The starting design is a nanobody modelled against a plasmid stabilization protein from Verrucomicrobiota.

Target sequence: MLPVVSHPEADEELEAAAQWYEQRQPELGETFLRDFEATLQRVIKNPQRWRLIQGNNRKLNFSRFPYAIVFSIESETIFIKAVMHLHRRPFYWKNRQ

Starting design: QVQLVETGGGLVQPGGSLRLSCTASGFTRSPILMTWYRQAPGKQRELVAVIASRSGETNYTDSVRGRFTISRDNTKNMVYLQMNSLKPEDTAVYYCNVLSLGSWGQGTQVTVSS

The two are predicted to dock like this:
């Protein structure tokens, strides 16, 4: 298993989305975070399974919410670049270091 | 601020067992994943075991699968690593962590030697 590191902007996206859902309905932010956990576990189990979408970047969609984890494998590390809403402009995260 | 304290390391013979403990605190929200890493001398830190905070789903690196067990005590905010059938190759400093940038504890030394 490769180490996992997240970009600060990906952390901010996750937090903002969780807060937004919780404000809409009690426990919905927690449900969103469970979907993120399950999705991230799938990335960790087999990070190379998921096709390249741009450069060295890959995407895995959540099961319930219109979000995806955007990540790369860099120097034997899983680098989470974004927690992306699927309707945002494609590749807005591509310059995240 | 997230704070991580690892305990339970020591010197054991091959085939022995140890149980590592991690106190993790300072979260504004429950962590996503709780993890154990290890770093052997001259090697990069590697991810050993993962437990999902909410579901309790676990995953392990192949070299420890069936020998190590990660667990969480929800009432105490503790994470454990039960290490059985220890081998010299398991000699390392062990660190717990949560999925986020930056903060590492001091780790706990595990030495497996005949």
């Amino acid at each position: 298993m490769l180490p996992v590191v997240s970009h600060p902007e990906a952390d901010e996206e996750l937090e903002a989305a969780a807060q937004w859902y919780e404000q809409r309905q009690p426990e919905l932010g927690e449900t969103f975070l469970r979907d993120f956990e399950a999705t991230l576990q799938r990335v960790i189990k087999n990070p190379q399974r998921w096709r390249l979408i741009q450069g060295n970047n890959r995407k895995l969609n959540f099961s319930r919410f219109p979000y995806a984890i955007v990540f790369s494998i860099e120097s034997e590390t899983i680098f989470i670049k974004a927690v992306m809403h699927l309707h945002r402009r494609p590749f807005y995260w591509k310059n995240r270091q | 601020q997230v704070q991580l304290v690892e305990t339970g390391g020591g010197l054991v013979q091959p085939g022995g067992s140890l149980r590592l403990s991690c106190t993790a605190s300072g979260f504004t929200r429950s962590p996503i994943l709780m993890t154990w890493y290890r770093q052997a001398p001259g090697k990069q830190r590697e991810l050993v075991a993962v437990i999902a905070s909410r579901s309790g789903e676990t995953n392990y690196t192949d070299s420890v699968r069936g020998r190590f067990t990660i667990s969480r005590d929800n009432t105490k905010n503790m994470v454990y690593l039960q290490m059985n059938s220890l081998k010299p190759e398991d000699t390392a400093v062990y660190y717990c962590n949560v999925l986020s940038l930056g903060s590492w504890g001091q780790g706990t030394q595990v030495t497996v030697s005949s």

Numbering runs sequentially along each chain. The binder's CDR1 and CDR3 cover a hydrophobic patch that includes the target's Leu14, Phe36, Leu40 and Ile80. CDR2 lies along the target helix carrying Glu30, Glu37 and Gln41, while framework residues meet the target's N-terminus.

All structures and binding changes here are computed predictions, not measurements. Each design is built on and compared with the baseline, the best design so far.

## Design 1: R54I

The binder's Arg54, in CDR2, forms salt bridges with the target's Glu30 and Glu37 and rests against Leu33 and Arg34. If the binder is given R54I, it is predicted to bind the target far worse. Isoleucine keeps the packing and a backbone hydrogen bond to Glu37, but loses both salt bridges. The missing charge probably matters most, and new hydrogen bonds from the binder's Ser53 and Ser55 to Glu37 do not compensate.

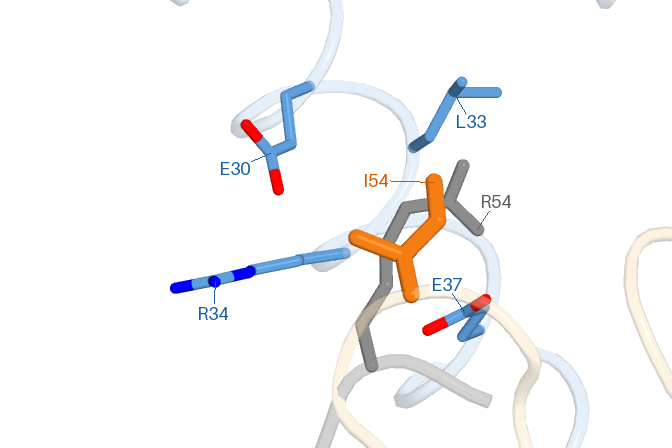
R54I beside the target's Glu30, Leu33, Arg34 and Glu37, with the old side chain gray, the new one orange and target residues blue. These views use one predicted model apiece and draw its polar contacts as dashes; the text counts only contacts that most of the models share.

## Design 2: S100G

The binder's Ser100, in CDR3, only grazes the target's Ser6. For the S100G variant, the predicted strength of binding grows, and it becomes the baseline. Glycine lightly touches the target's Ser6 and Asp11, while the binder's Leu47 gains contact with Pro3 and its Leu33 leaves Leu40. These small shifts do not clearly explain the gain, though glycine may let the loop settle more easily.

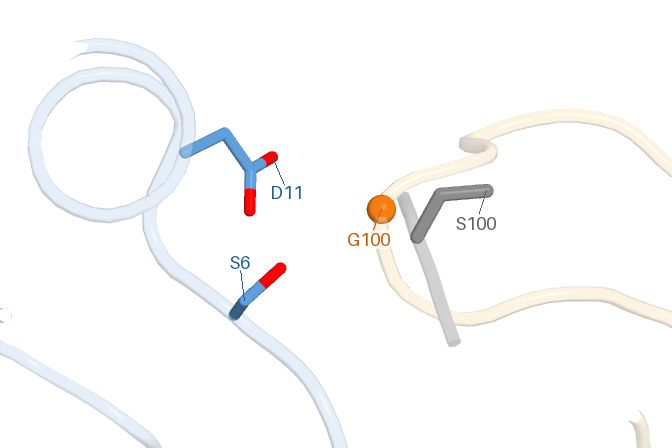
S100G with the target's Ser6 and Asp11.

## Design 3: P31F

The binder's Pro31, in CDR1, brushes the target's Glu37. P31F makes predicted binding much weaker. Phenylalanine makes the same marginal contact, and the binder's Ser53 even gains hydrogen bonds to Glu37. The contacts leave the loss unexplained; proline's rigid ring may help shape the loop.

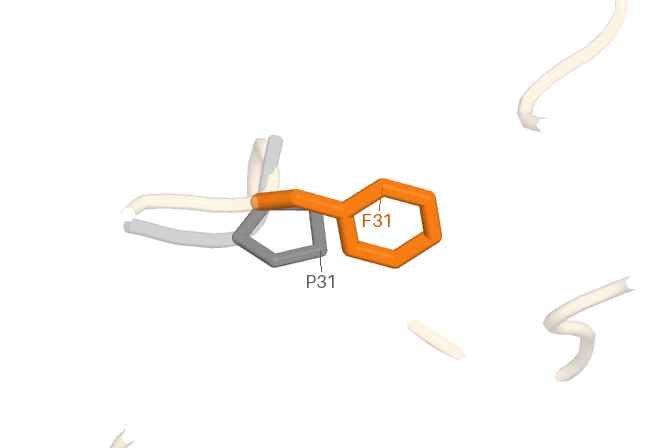
P31F, with no target residue close enough to draw.

## Design 4: S53R+T58A

In CDR2, Ser53 has slight contact with the target's Glu37, as Thr58 does with Gln41. Given S53R+T58A, the binder is expected to bind far worse. The variant has no reliable placement on the target. Arginine could crowd the loop, or alanine could remove support, but the two effects cannot be separated.

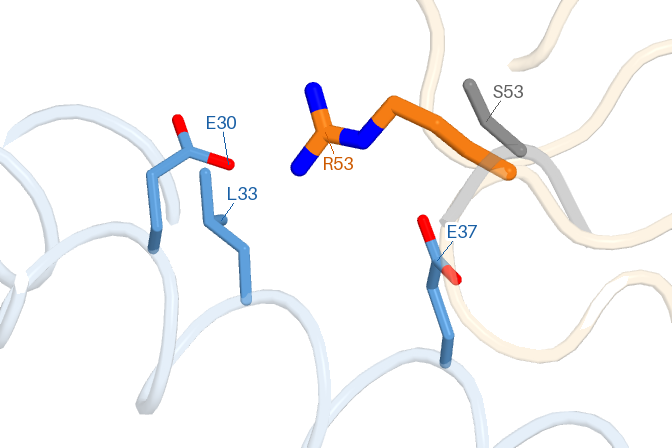
S53R overlaid on the baseline's pose, near the target's Glu30, Leu33 and Glu37.

## Design 5: A52S+N59Q

In CDR2, Ala52 sits against the target's Glu37, and Asn59 against Met1. For the A52S+N59Q variant, the computed strength of binding grows greatly, and both mutations join S100G in the baseline.

Ser52 keeps the Glu37 contact and adds a hydrogen bond to the target's Gln41. Gln59, one carbon longer than asparagine, hydrogen-bonds to both the side chain and backbone of Gln41 and lies against Lys45. The binder's Leu33 also regains the target's Leu40. Satisfying the polar groups of Gln41 plausibly drives the gain, although neither mutation is tested alone.

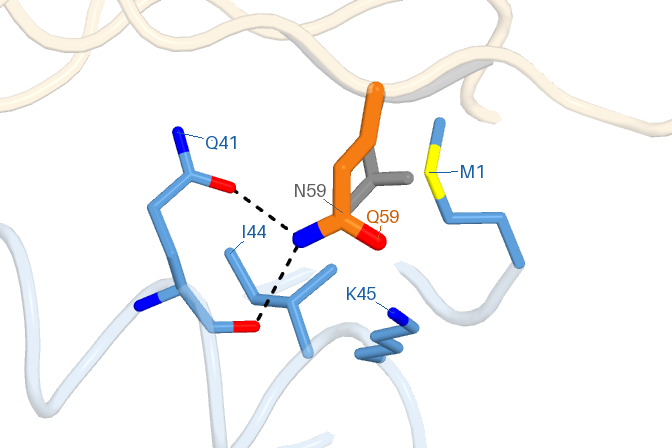
N59Q with the target's Met1, Gln41, Ile44 and Lys45.

## Design 6: V50M

The binder's Val50 sits at the fringe of the target's Met1 and Gln41. V50M is predicted to make binding much weaker. No dependable pose emerges, perhaps because the longer methionine lacks room beside the hydrogen bonds around Gln41.

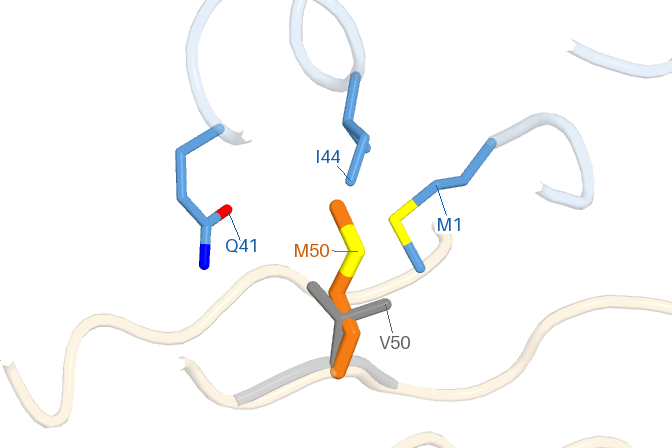
V50M overlaid on the baseline's pose, near the target's Met1, Gln41 and Ile44.

## Design 7: T28Y+R54H

The binder's Thr28 has no consistent target contact, while Arg54 bridges the target's Glu30 and Glu37. With T28Y+R54H, the binder is expected to bind far worse. Tyr28 finds no steady partner either. His54 hydrogen-bonds to Glu30 but forms neither salt bridge, being shorter and mostly uncharged. This echoes R54I, though Tyr28 may also contribute.

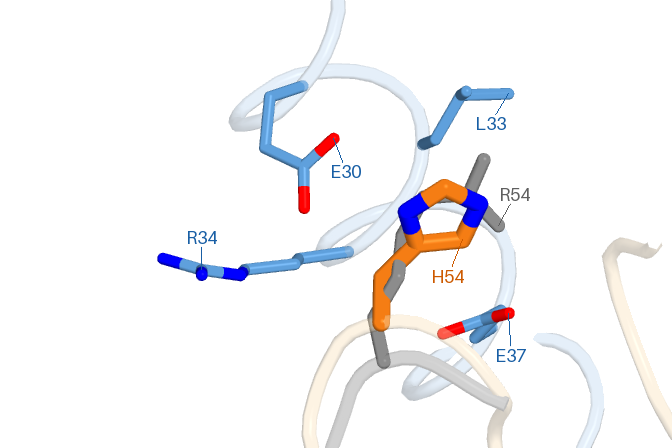
R54H with the target's Glu30, Leu33, Arg34 and Glu37.

## Design 8: R54E+E57S

Alongside the salt bridges of Arg54, the binder's Glu57 contacts the target's Gln41 through packing and a backbone hydrogen bond. For R54E+E57S, predicted binding strength shrinks sharply. The pose becomes uncertain. A negative charge facing the target's Glu30 and Glu37 would be repelled, which is a likely cause, but the role of Ser57 is unresolved.

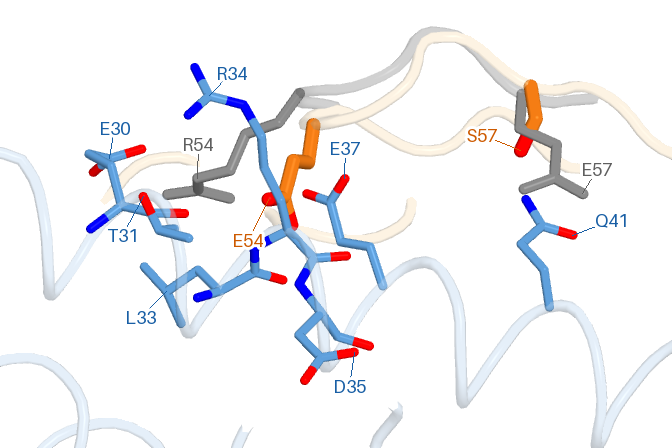
R54E+E57S overlaid on the baseline's pose, with target residues including Glu30, Arg34, Glu37 and Gln41.

## Design 9: L99F

The binder's Leu99, in CDR3, nestles against the target's Ser6, Phe36 and Ile80. L99F leaves predicted binding about the same and is not carried forward. The ring additionally reaches the target's Val4, Leu14 and Leu40, but elsewhere some contacts form and others break. The patch seems to accommodate a larger hydrophobic residue without rewarding it.

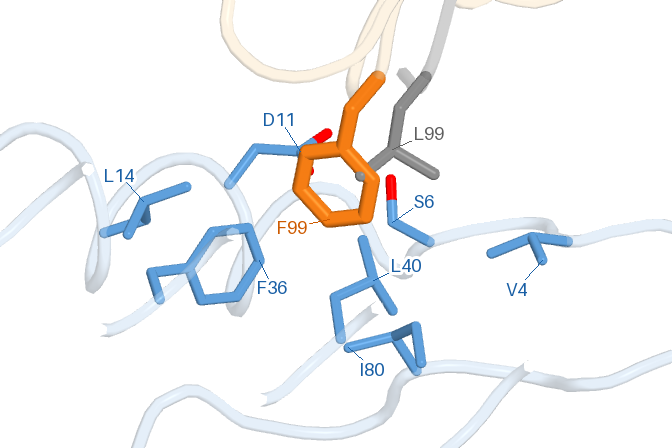
L99F among the target's Val4, Ser6, Asp11, Leu14, Phe36, Leu40 and Ile80.

## Design 10: R29I+S30T

In CDR1, Arg29 leans on the target's Glu15, and Ser30 has no lasting contact. If given R29I+S30T, the binder is predicted to bind far worse. Ile29 still touches Glu15 and Thr30 stays unengaged, but the binder's Leu47, Ser55 and Leu99 each lose a contact. Removing a positive charge near the target's acidic Asp11 and Glu15 may be costly, though neither mutation is isolated.

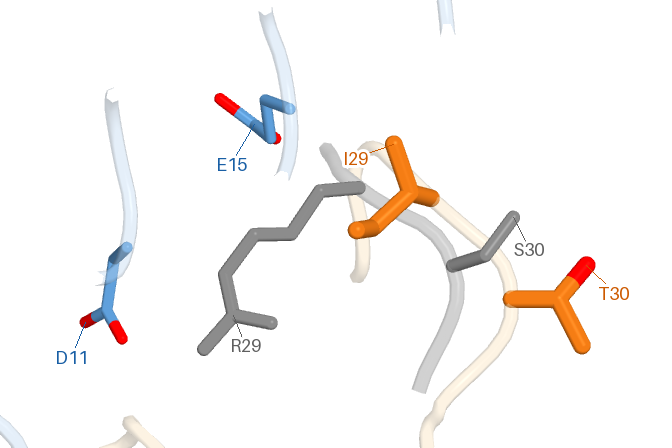
R29I+S30T with the target's Asp11 and Glu15.

## Design 11: I32F+T58L

The binder's Ile32 fits among the target's Leu14, Leu33, Phe36 and Glu37, while Thr58 skims Gln41. For I32F+T58L, the modelled strength of binding falls steeply. The complex has no trustworthy pose. An aromatic ring may overfill the space at position 32, but Leu58 could also be responsible.

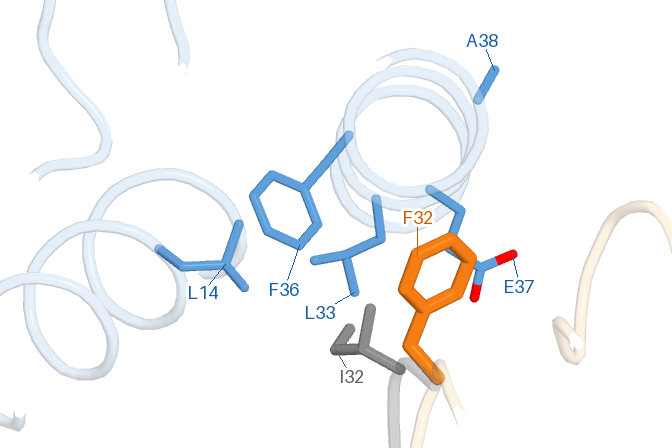
I32F overlaid on the baseline's pose, near the target's Leu14, Leu33, Phe36, Glu37 and Ala38.

## Design 12: R54Q+S55N

The binder's Arg54 pairs with the target's Glu30 and Glu37, and the backbone of Ser55 also hydrogen-bonds to Glu37. R54Q+S55N makes computed binding much weaker. How the variant docks is unclear. Neutral glutamine cannot form salt bridges, which fits the other replacements of Arg54, although Asn55 may share the blame.

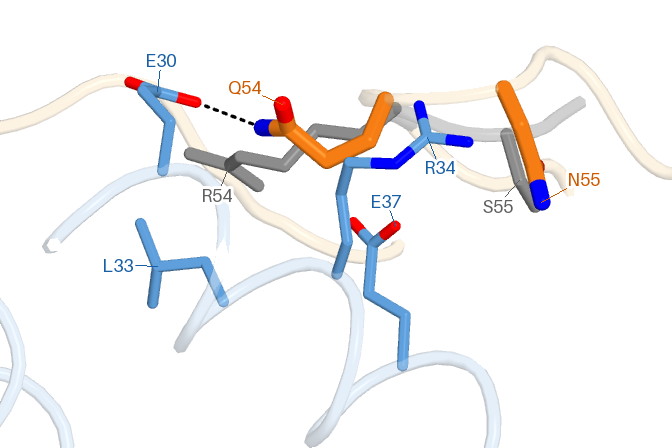
R54Q+S55N with the target's Glu30, Leu33, Arg34 and Glu37.

## Design 13: Q59M

The binder's Gln59 hydrogen-bonds to the target's Gln41 and touches Lys45. Given Q59M, the binder is predicted to bind worse. Methionine spreads across the target's Met1, Gln41, Ile44 and Lys45 but loses the hydrogen bonds. Since the two side chains are similar in length, the amide appears to be worth more than extra packing.

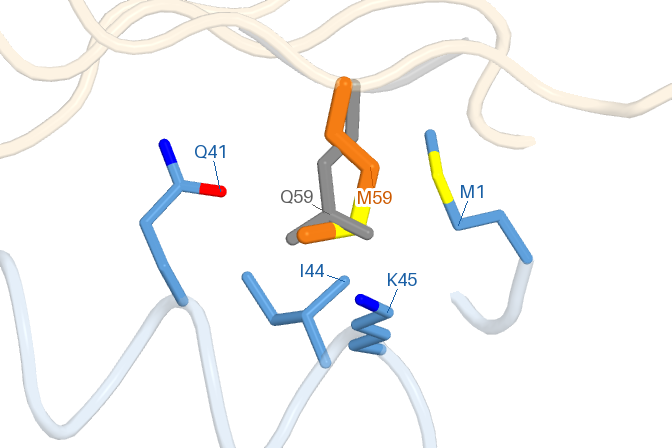
Q59M with the target's Met1, Gln41, Ile44 and Lys45.

## Design 14: I32W

The binder's Ile32 contacts the target's Leu14, Leu33, Phe36 and Glu37. For the I32W variant, predicted binding strength shrinks. Tryptophan trades the target's Leu33 for Asp11, and the binder's Arg29 gains a salt bridge to Asp11. However, the binder's Leu99 loses Ser6 and Phe36, suggesting that the bulky ring pushes CDR3 off the patch.

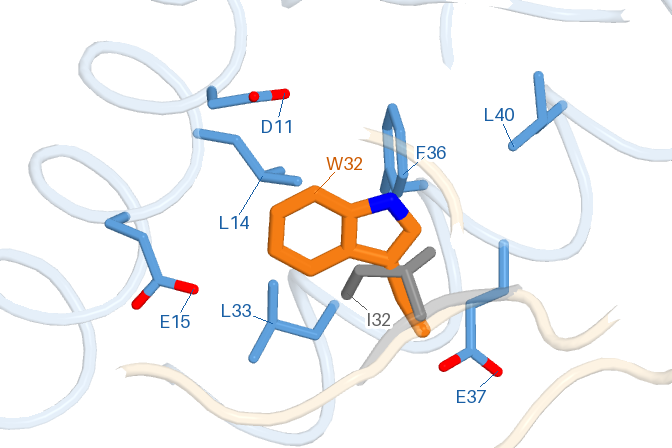
I32W among the target's Asp11, Leu14, Glu15, Leu33, Phe36, Glu37 and Leu40.

## Design 15: I51L+S55P

The binder's Ile51 scarcely meets the target's Gln41, and Ser55 makes a backbone hydrogen bond to Glu37. I51L+S55P is predicted to make binding far weaker. No convincing pose is found. Proline lacks a backbone NH to donate and could distort CDR2, though an effect of Leu51 cannot be excluded.

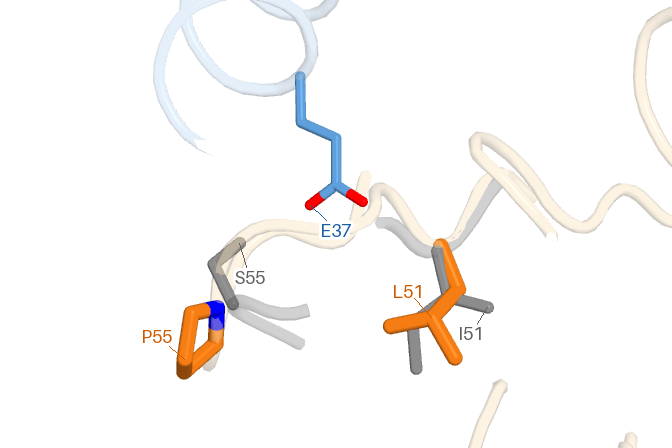
I51L+S55P overlaid on the baseline's pose, with the target's Glu37.

## Design 16: Q59H

The binder's Gln59 engages both the side chain and backbone of the target's Gln41. With Q59H, the binder is expected to bind far worse. Its position on the target is left in doubt. Histidine can form hydrogen bonds, but its rigid ring probably cannot match the reach and geometry of glutamine.

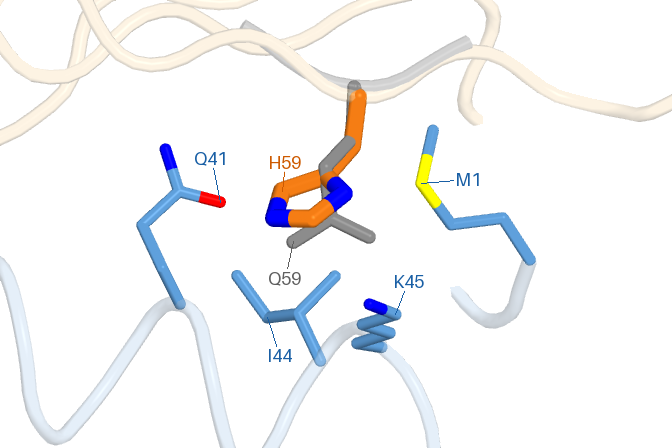
Q59H with the target's Met1, Gln41, Ile44 and Lys45.

## What the target wants

The best design is Design 5, carrying A52S+N59Q+S100G. It is predicted to bind far better than the starting design, with a confidently modelled interface.

Final design: QVQLVETGGGLVQPGGSLRLSCTASGFTRSPILMTWYRQAPGKQRELVAVISSRSGETQYTDSVRGRFTISRDNTKNMVYLQMNSLKPEDTAVYYCNVLGLGSWGQGTQVTVSS

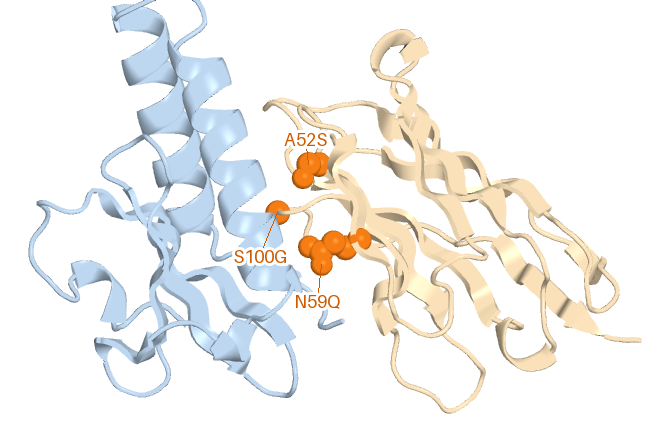
The final complex, with the target pale blue, the binder pale orange and side chains that differ from the start as orange spheres.

The predictions favor a polar CDR2, with Arg54 bridging the target's Glu30 and Glu37, and Ser52 and Gln59 hydrogen-bonding to its Gln41. The hydrophobic patch around the target's Phe36 suits isoleucine at binder position 32 and either leucine or phenylalanine at 99, followed by glycine at 100. The binder's Leu33 covers the target's Leu40, and its Tyr37 and Leu47 hold the N-terminus, though these three are never varied.

The predictions disfavor removing the positive charge at binder position 54, replacing Gln59 with methionine or histidine, and adding bulk at 31, 32 or 50. Arg29 and Ser55 are safest kept, although the evidence comes only from paired mutations. Extra contacts alone do not ensure stronger predicted binding, and residues that hardly touch the target can still matter.